The site on small ribosomal subunit protein uS10, from bacteria, posed a mixed chemical problem. A helix and adjoining strands presented aliphatic side chains, while a strand edge and a serine-bearing loop offered polar backbone groups. A nanobody had to cover the former without leaving the latter short of hydrogen-bond partners. Every structure and binding outcome here came from computation, with nothing measured.

Target sequence: MSQKIRIKLKSYDHMLLDKSAEKIVKAVKATGAMVCGPIPLPTHKRIFTVNRSTFVNKKSREQFELSSYKRLIDIYNASKQTVDALTKLEVSSGVEINVKL

Starting nanobody: QVQLQESGGGLVQAGGSLKLSCTASGLEVRLYSMGWFRQIARKKREFVASIYRSDGSTNYLDSVKGRFIISRDDAKNTLYLQMNSLKPEDTAVYYCAATRLNVDMEYQELLAYWGQGTQVTVSS

Predicted starting complex, target first:
Amino acid sequence: MSQKIRIKLKSYDHMLLDKSAEKIVKAVKATGAMVCGPIPLPTHKRIFTVNRSTFVNKKSREQFELSSYKRLIDIYNASKQTVDALTKLEVSSGVEINVKL
Amino acid sequence: QVQLQESGGGLVQAGGSLKLSCTASGLEVRLYSMGWFRQIARKKREFVASIYRSDGSTNYLDSVKGRFIISRDDAKNTLYLQMNSLKPEDTAVYYCAATRLNVDMEYQELLAYWGQGTQVTVSS
Repeated sequence: MSQKIRIKLKSYDHMLLDKSAEKIVKAVKATGAMVCGPIPLPTHKRIFTVNRSTFVNKKSREQFELSSYKRLIDIYNASKQTVDALTKLEVSSGVEINVKL
Repeated sequence: QVQLQESGGGLVQAGGSLKLSCTASGLEVRLYSMGWFRQIARKKREFVASIYRSDGSTNYLDSVKGRFIISRDDAKNTLYLQMNSLKPEDTAVYYCAATRLNVDMEYQELLAYWGQGTQVTVSS
């Protein structure tokens, strides 16, 4: 039973994420499956505050933002060829690929 | 070109120990979720143990918990399976497998790379 495959992509680099999403969509469509997405999911932000004592203003603080970007891809009518393509697709190591059946 | 090569199999008496190795080329083991599987003749390949790339968490088949330990050495690019207190029922061909996907390792069709297997035989 392989009719629907849900893929969640996660990366701290939105350019890598979108490039990887495009690769996945192209590979899946080439096998004849239907694709919905890539759909952007809410960005998860982490904010870090660092106190800096090297500046003239000793109370100066800097904030750094680390954003986790996510995309959702749903695949319908997936075949064995679709699964084979997904498992062997070369995607940047900076992108996490979570697969649910 | 990704290759996984198992070694360390052999004949051992019940109660003995054996350490399997799976050396990878063409991939870095630290970036992959990896697992061990075993197959007794004419039966479906059975999940044995896994280690996930994301957090290094491990999972084991219930019948091997406490006896088998999966580990990896990133510097040697090698996955290990330490098998202790071996029983005749552990006799099988053992395979290592790898995937970039964060997926339940019981879905074997989602595992991109497989080794050729190493025979483990446990005698009474």

Numbering is sequential along each chain and follows no antibody scheme. At the start, CDR3 supplied most of the interface. Its N102 paired backbone to backbone with target I97 and V99, its R100 hydrogen-bonded to the target loop, and binder L101, V103, Y107, L110 and A112 lay against the strand, helix and C-terminus. Each mutant was built on the template, the best design so far, and compared with it.

E109M with A112W scored below the starting design. Binder E109 had grazed target V83 and T87, and binder A112 had rested on T87. The mutant could not be placed reliably, so crowding of the helix by tryptophan was only one possible cause.

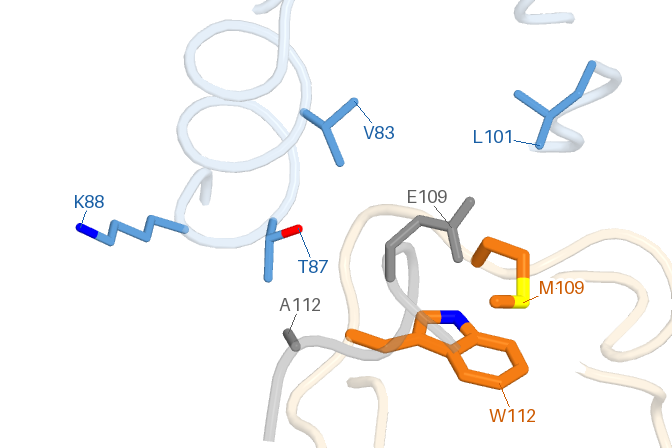
Binder E109M and A112W beside target V83, T87, K88 and L101, with old side chains gray, new ones orange and target residues blue. In every panel, a dashed line is a polar contact in that particular model; only those that persist from model to model count as bonds in the text.

L31Y with A112P improved predicted binding and became the template. In CDR1, tyrosine lay against target S93 as leucine had. In CDR3, proline kept alanine's contact with target T87 and added K88. Its ring may also have stiffened the loop, although the gain could not be assigned to either substitution alone.

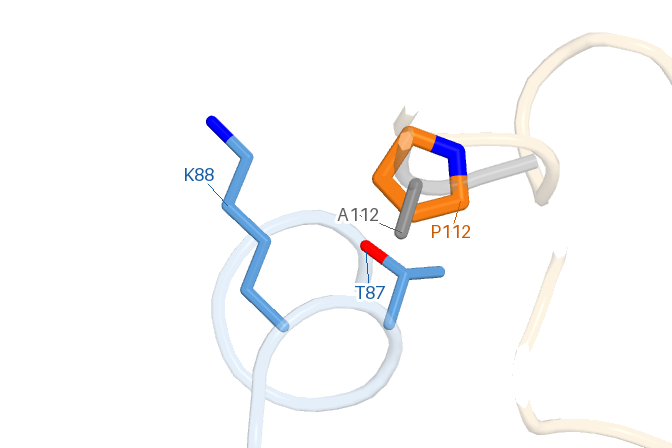
Binder A112P beside target T87 and K88.

N102L scored far below the template. Besides its backbone pairing, the asparagine had hydrogen-bonded to target E96 and N98. Leucine is similar in size but lacks a polar side chain, and the absence of a dependable pose suggested that the amide helped hold CDR3 along the strand.

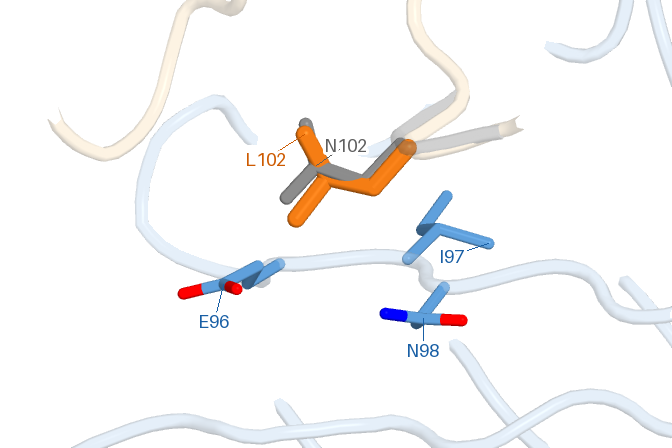
Binder N102L beside target E96, I97 and N98.

Combining Y31S and Y113S sharply reduced predicted binding. Binder Y31 had covered target S93, whereas binder Y113 had only brushed target K88. No convincing complex emerged with the serines. Removing both rings may have cost surface coverage or support for the binder's own loops.

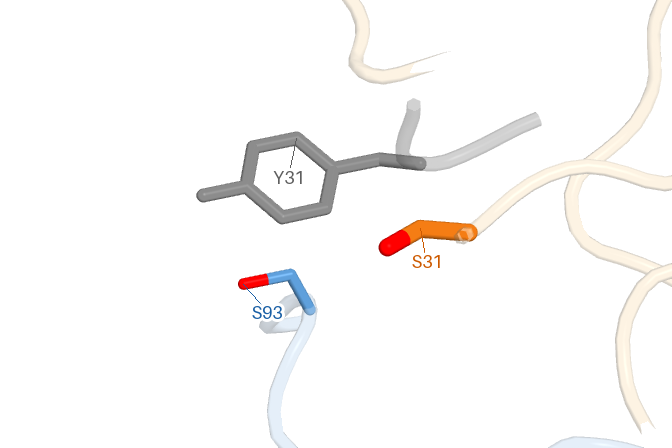
Binder Y31S beside target S93.

R100Y left predicted binding about unchanged, and the template kept arginine. Hydrogen bonds to the backbone of target S92 and V95 gave way to one with the backbone of L86, while the ring settled against target T87, L89, V91 and I97. The new packing apparently offset the lost loop bonds.

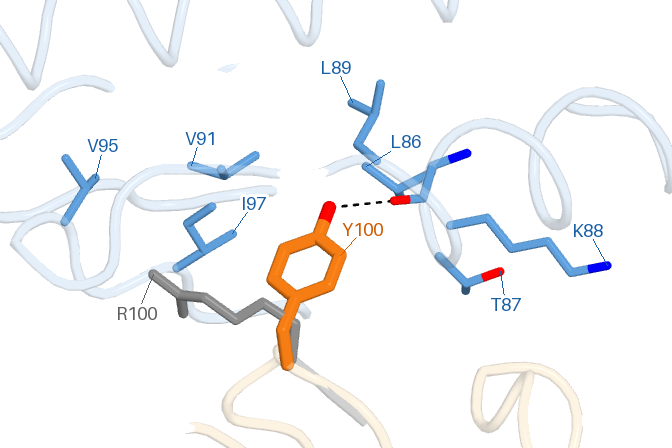
Binder R100Y among target L86, T87, L89, V91, V95 and I97.

L110W outperformed the template in silico by a wide margin and was carried forward. Leucine had reached target T87 and L101, and tryptophan extended that footprint to I5, V83, L86 and V99. The broad indole seemed well suited to the hydrophobic surface between helix and strands. Elsewhere, binder S54 gained contact with target E96, and binder V103 with target L101.

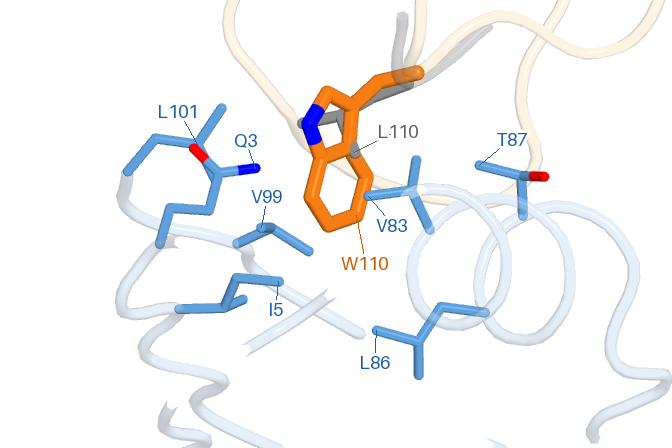
Binder L110W among target I5, V83, L86, T87, V99 and L101.

The R53G and Y107M mutant scored about level with the template and was set aside. Glycine removed the hydrogen bonds from CDR2 to the backbone of target S93 and V95. Methionine took over tyrosine's contact with target L101, though binder V103 lost its own. The R53 bonds therefore looked dispensable, unless methionine compensated for them.

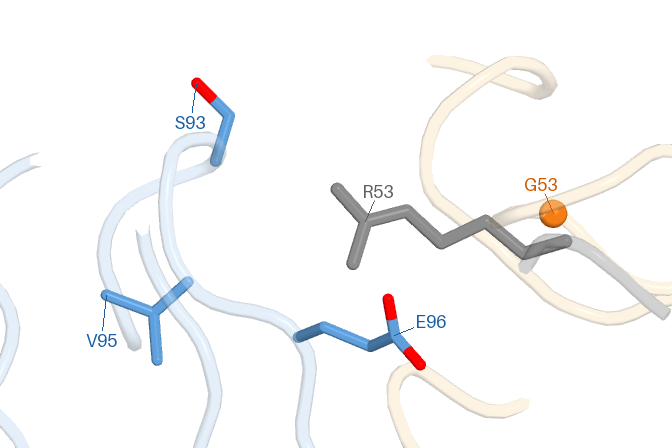
Binder R53G beside target S93, V95 and E96.

With Y31W and V103I, predicted binding was essentially unchanged, and neither was kept. Tryptophan still met target S93, and isoleucine still met target V99 and L101. The larger side chains found no new partners, which probably explained the lack of benefit.

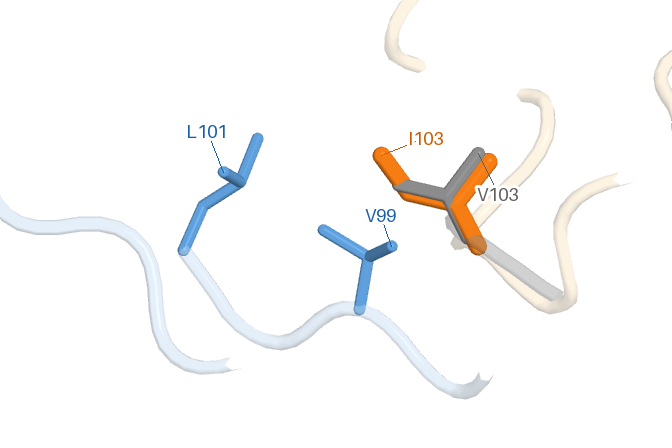
Binder V103I beside target V99 and L101.

R53L with P112V underperformed the template in silico. Leucine could not replace arginine's bonds to the backbone of target S93 and V95, valine held target T87 but not K88, and binder S54 lost contact with target E96. Since removing R53 had been tolerated before, losing proline was the likelier cause, though it was not isolated.

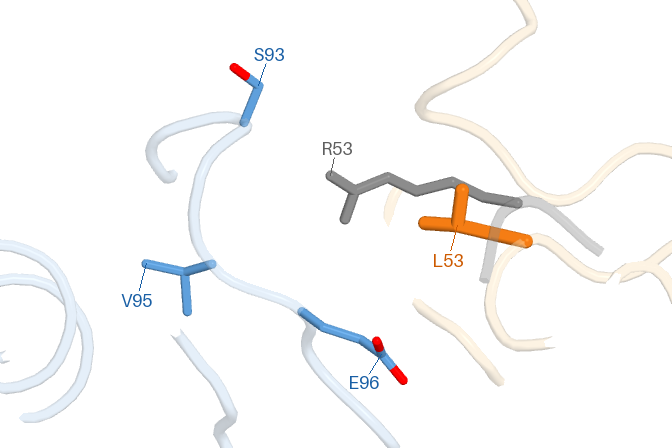
Binder R53L beside target S93, V95 and E96.

W110L together with P112Q scored far below the template. The pair removed both the indole spanning the target's hydrophobic patch and the proline against target T87 and K88, leaving no reliable binding geometry. Reversing the earlier tryptophan gain plausibly accounted for much of the drop, with glutamine's share unknown.

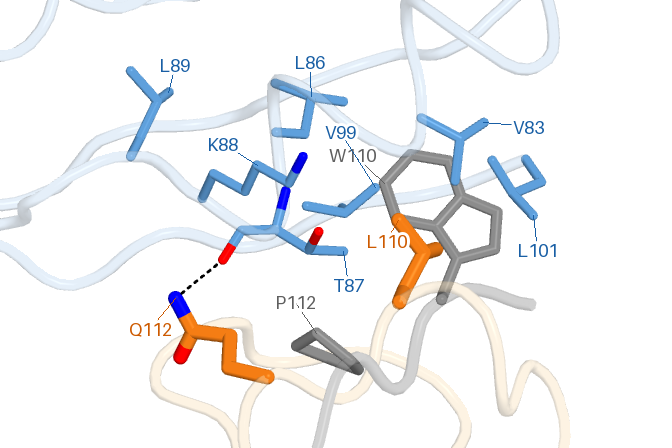
Binder W110L and P112Q among target V83, L86, T87, K88, V99 and L101.

P112S with Y113D reduced predicted binding. Serine only skimmed target T87, where proline had engaged both T87 and K88. Aspartate lost tyrosine's light touch on target K88 and formed no lasting contact, so placing an acid near that lysine did not yield a salt bridge.

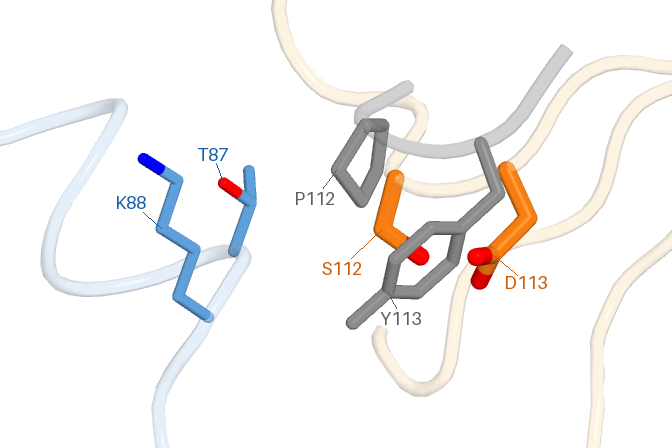
Binder P112S and Y113D beside target T87 and K88.

The mutant carrying Y31R and R100Y scored below the template. Binder R31 made only glancing contact with target E90, V91 and S93. Binder Y100 lay against target E90, V91 and I97 and bonded to the backbone of V91 and S92, while binder Y32 gained a hydrogen bond to target E90. However, binder R53 lost its bond to target S93, and binder V103 its contact with target L101. R100Y alone had been neutral on an earlier template, which pointed tentatively to Y31R or the combination.

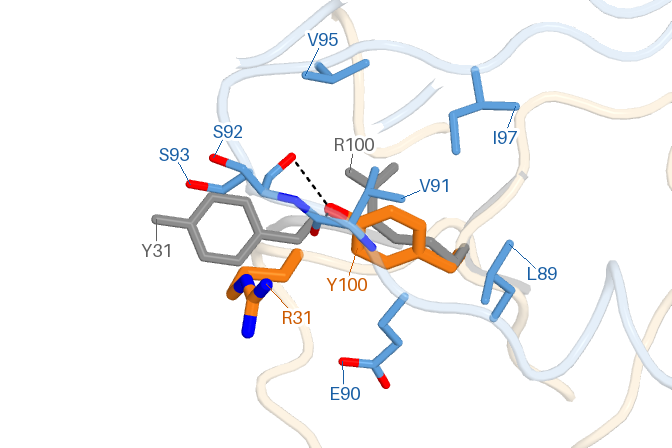
Binder Y31R and R100Y among target E90, V91, S92, S93, V95 and I97.

Y52N with P112A underperformed in silico. Neither residue at binder position 52 held a persistent target contact, and alanine retained target T87 while giving up K88. Binder R53, S54 and V103 also lost contacts with target V95, E96 and L101, respectively. Either the missing proline or an indirect change in CDR2 could have been responsible.

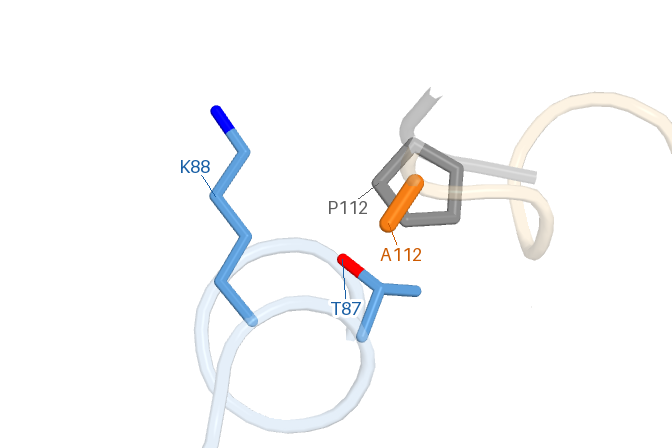
Binder P112A beside target T87 and K88.

R53S with E106R scored above the template and replaced it. Serine gave up the bonds to the backbone of target S93 and V95, and binder position 106 had no stable target contact before or after. Binder N102 gained a hydrogen bond to the backbone of target I97. Contacts at the substituted positions did not explain the gain, which may have reflected loop geometry or charge distribution.

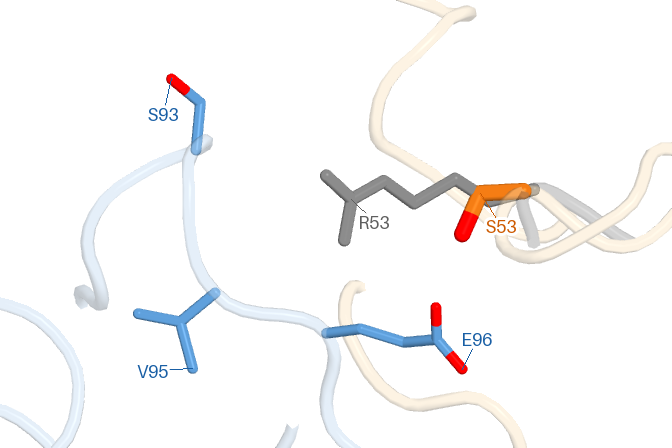
Binder R53S beside target S93, V95 and E96.

After Y107S and W110M, predicted binding was reduced. Serine lost tyrosine's contact with target L101, while methionine kept much of the hydrophobic patch, trading target L86 for T87. Binder E109 gained contact with target L101, but binder V103 lost it, and binder N102 lost its added bond. Two rings may have covered this surface better than their smaller replacements.

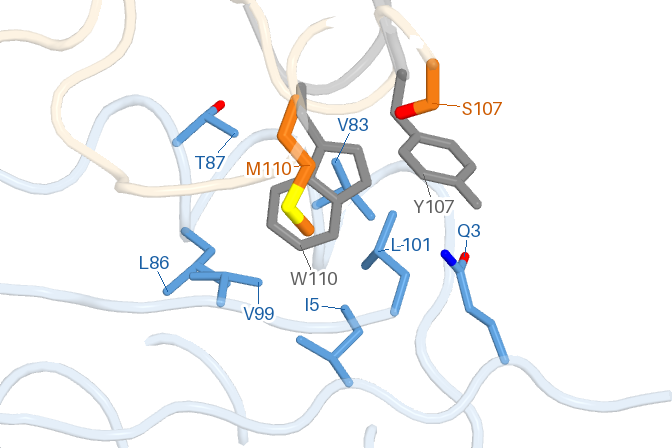
Binder Y107S and W110M among target I5, V83, L86, T87, V99 and L101.

R100D with L101V greatly reduced predicted binding. Binder R100 had bonded to the backbone of target S92 and V95, and binder L101 had nestled among target L86, T87, I97 and V99. No trustworthy pose was obtained, but aspartate's side chain cannot donate hydrogen bonds to carbonyls and valine has a shorter reach, so both could have contributed.

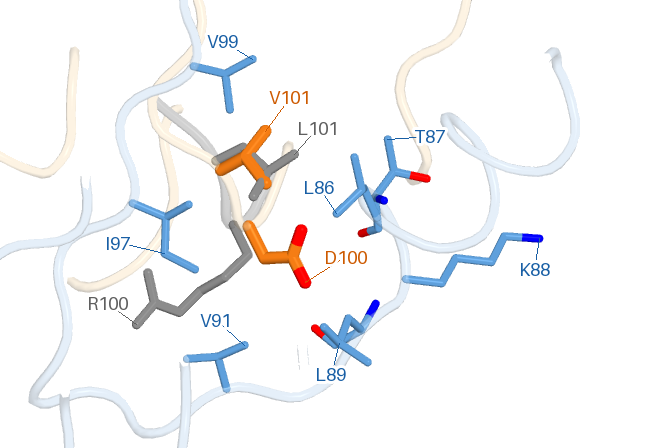
Binder R100D and L101V, laid onto the template's pose, among target L86, T87, V91, I97 and V99.

Y31L with R100N fell far below the template in silico. Leucine barely reached target S93, and asparagine lost the loop bonds, only brushing target T87 and L89. Binder N102 also lost its added bond to target I97. Asparagine was probably too short to reproduce either arginine's bonding or tyrosine's packing, though Y31L may have shared the cost.

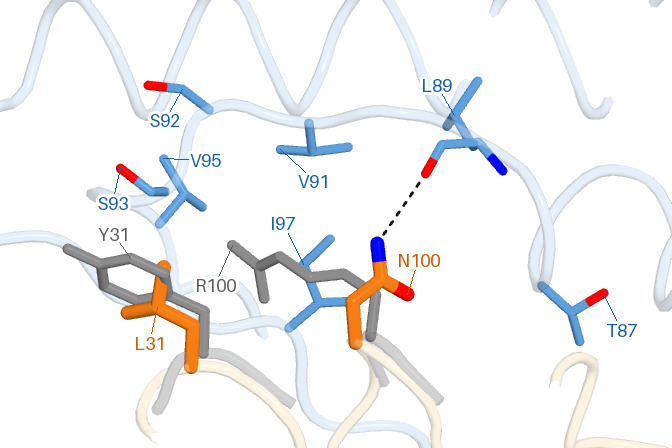
Binder Y31L and R100N among target T87, L89, S92, S93 and V95.

W110F left predicted binding roughly unchanged, so tryptophan stayed. Phenylalanine kept target I5, V83 and L101 and picked up T87, while losing L86 and V99. A smaller aromatic face evidently served about as well on this patch.

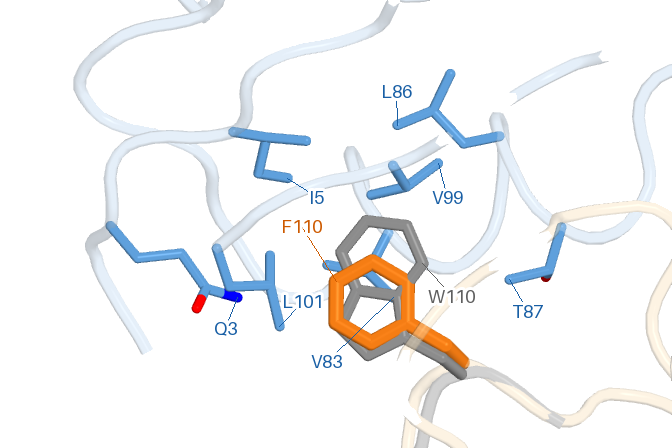
Binder W110F among target I5, V83, L86, T87, V99 and L101.

The best design overall carried L31Y, R53S, E106R, L110W and A112P. It scored far above the starting nanobody, and its interface was predicted with confidence.

Final sequence: QVQLQESGGGLVQAGGSLKLSCTASGLEVRYYSMGWFRQIARKKREFVASIYSSDGSTNYLDSVKGRFIISRDDAKNTLYLQMNSLKPEDTAVYYCAATRLNVDMRYQEWLPYWGQGTQVTVSS

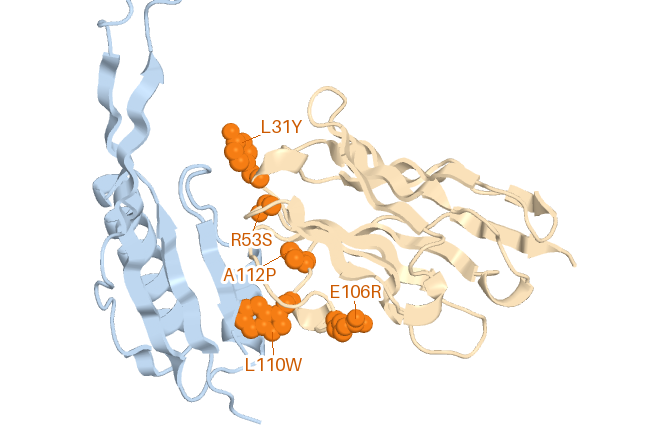
The whole final complex, with the target pale blue, the binder pale orange and side chains that differ from the start as orange spheres.

The predictions favored an interface carried by CDR3. Binder position 110 did best with an aromatic ring, tryptophan or phenylalanine, over the patch around target I5, V83 and L101. Binder N102 supplied a polar anchor on the strand, flanked by aliphatic side chains at 101 and 103. Position 100 suited a long hydrogen-bond donor such as arginine, with tyrosine tolerated as a single substitution. On evidence from paired substitutions only, the predictions also favored proline at 112 against target T87 and K88, an aromatic residue at 31 over target S93, and binder S53 together with R106. They disfavored leucine at 102 or 110, along with combinations that put short polar residues at 100 or removed the proline, and extra bulk at 31 and 103 brought no computed gain.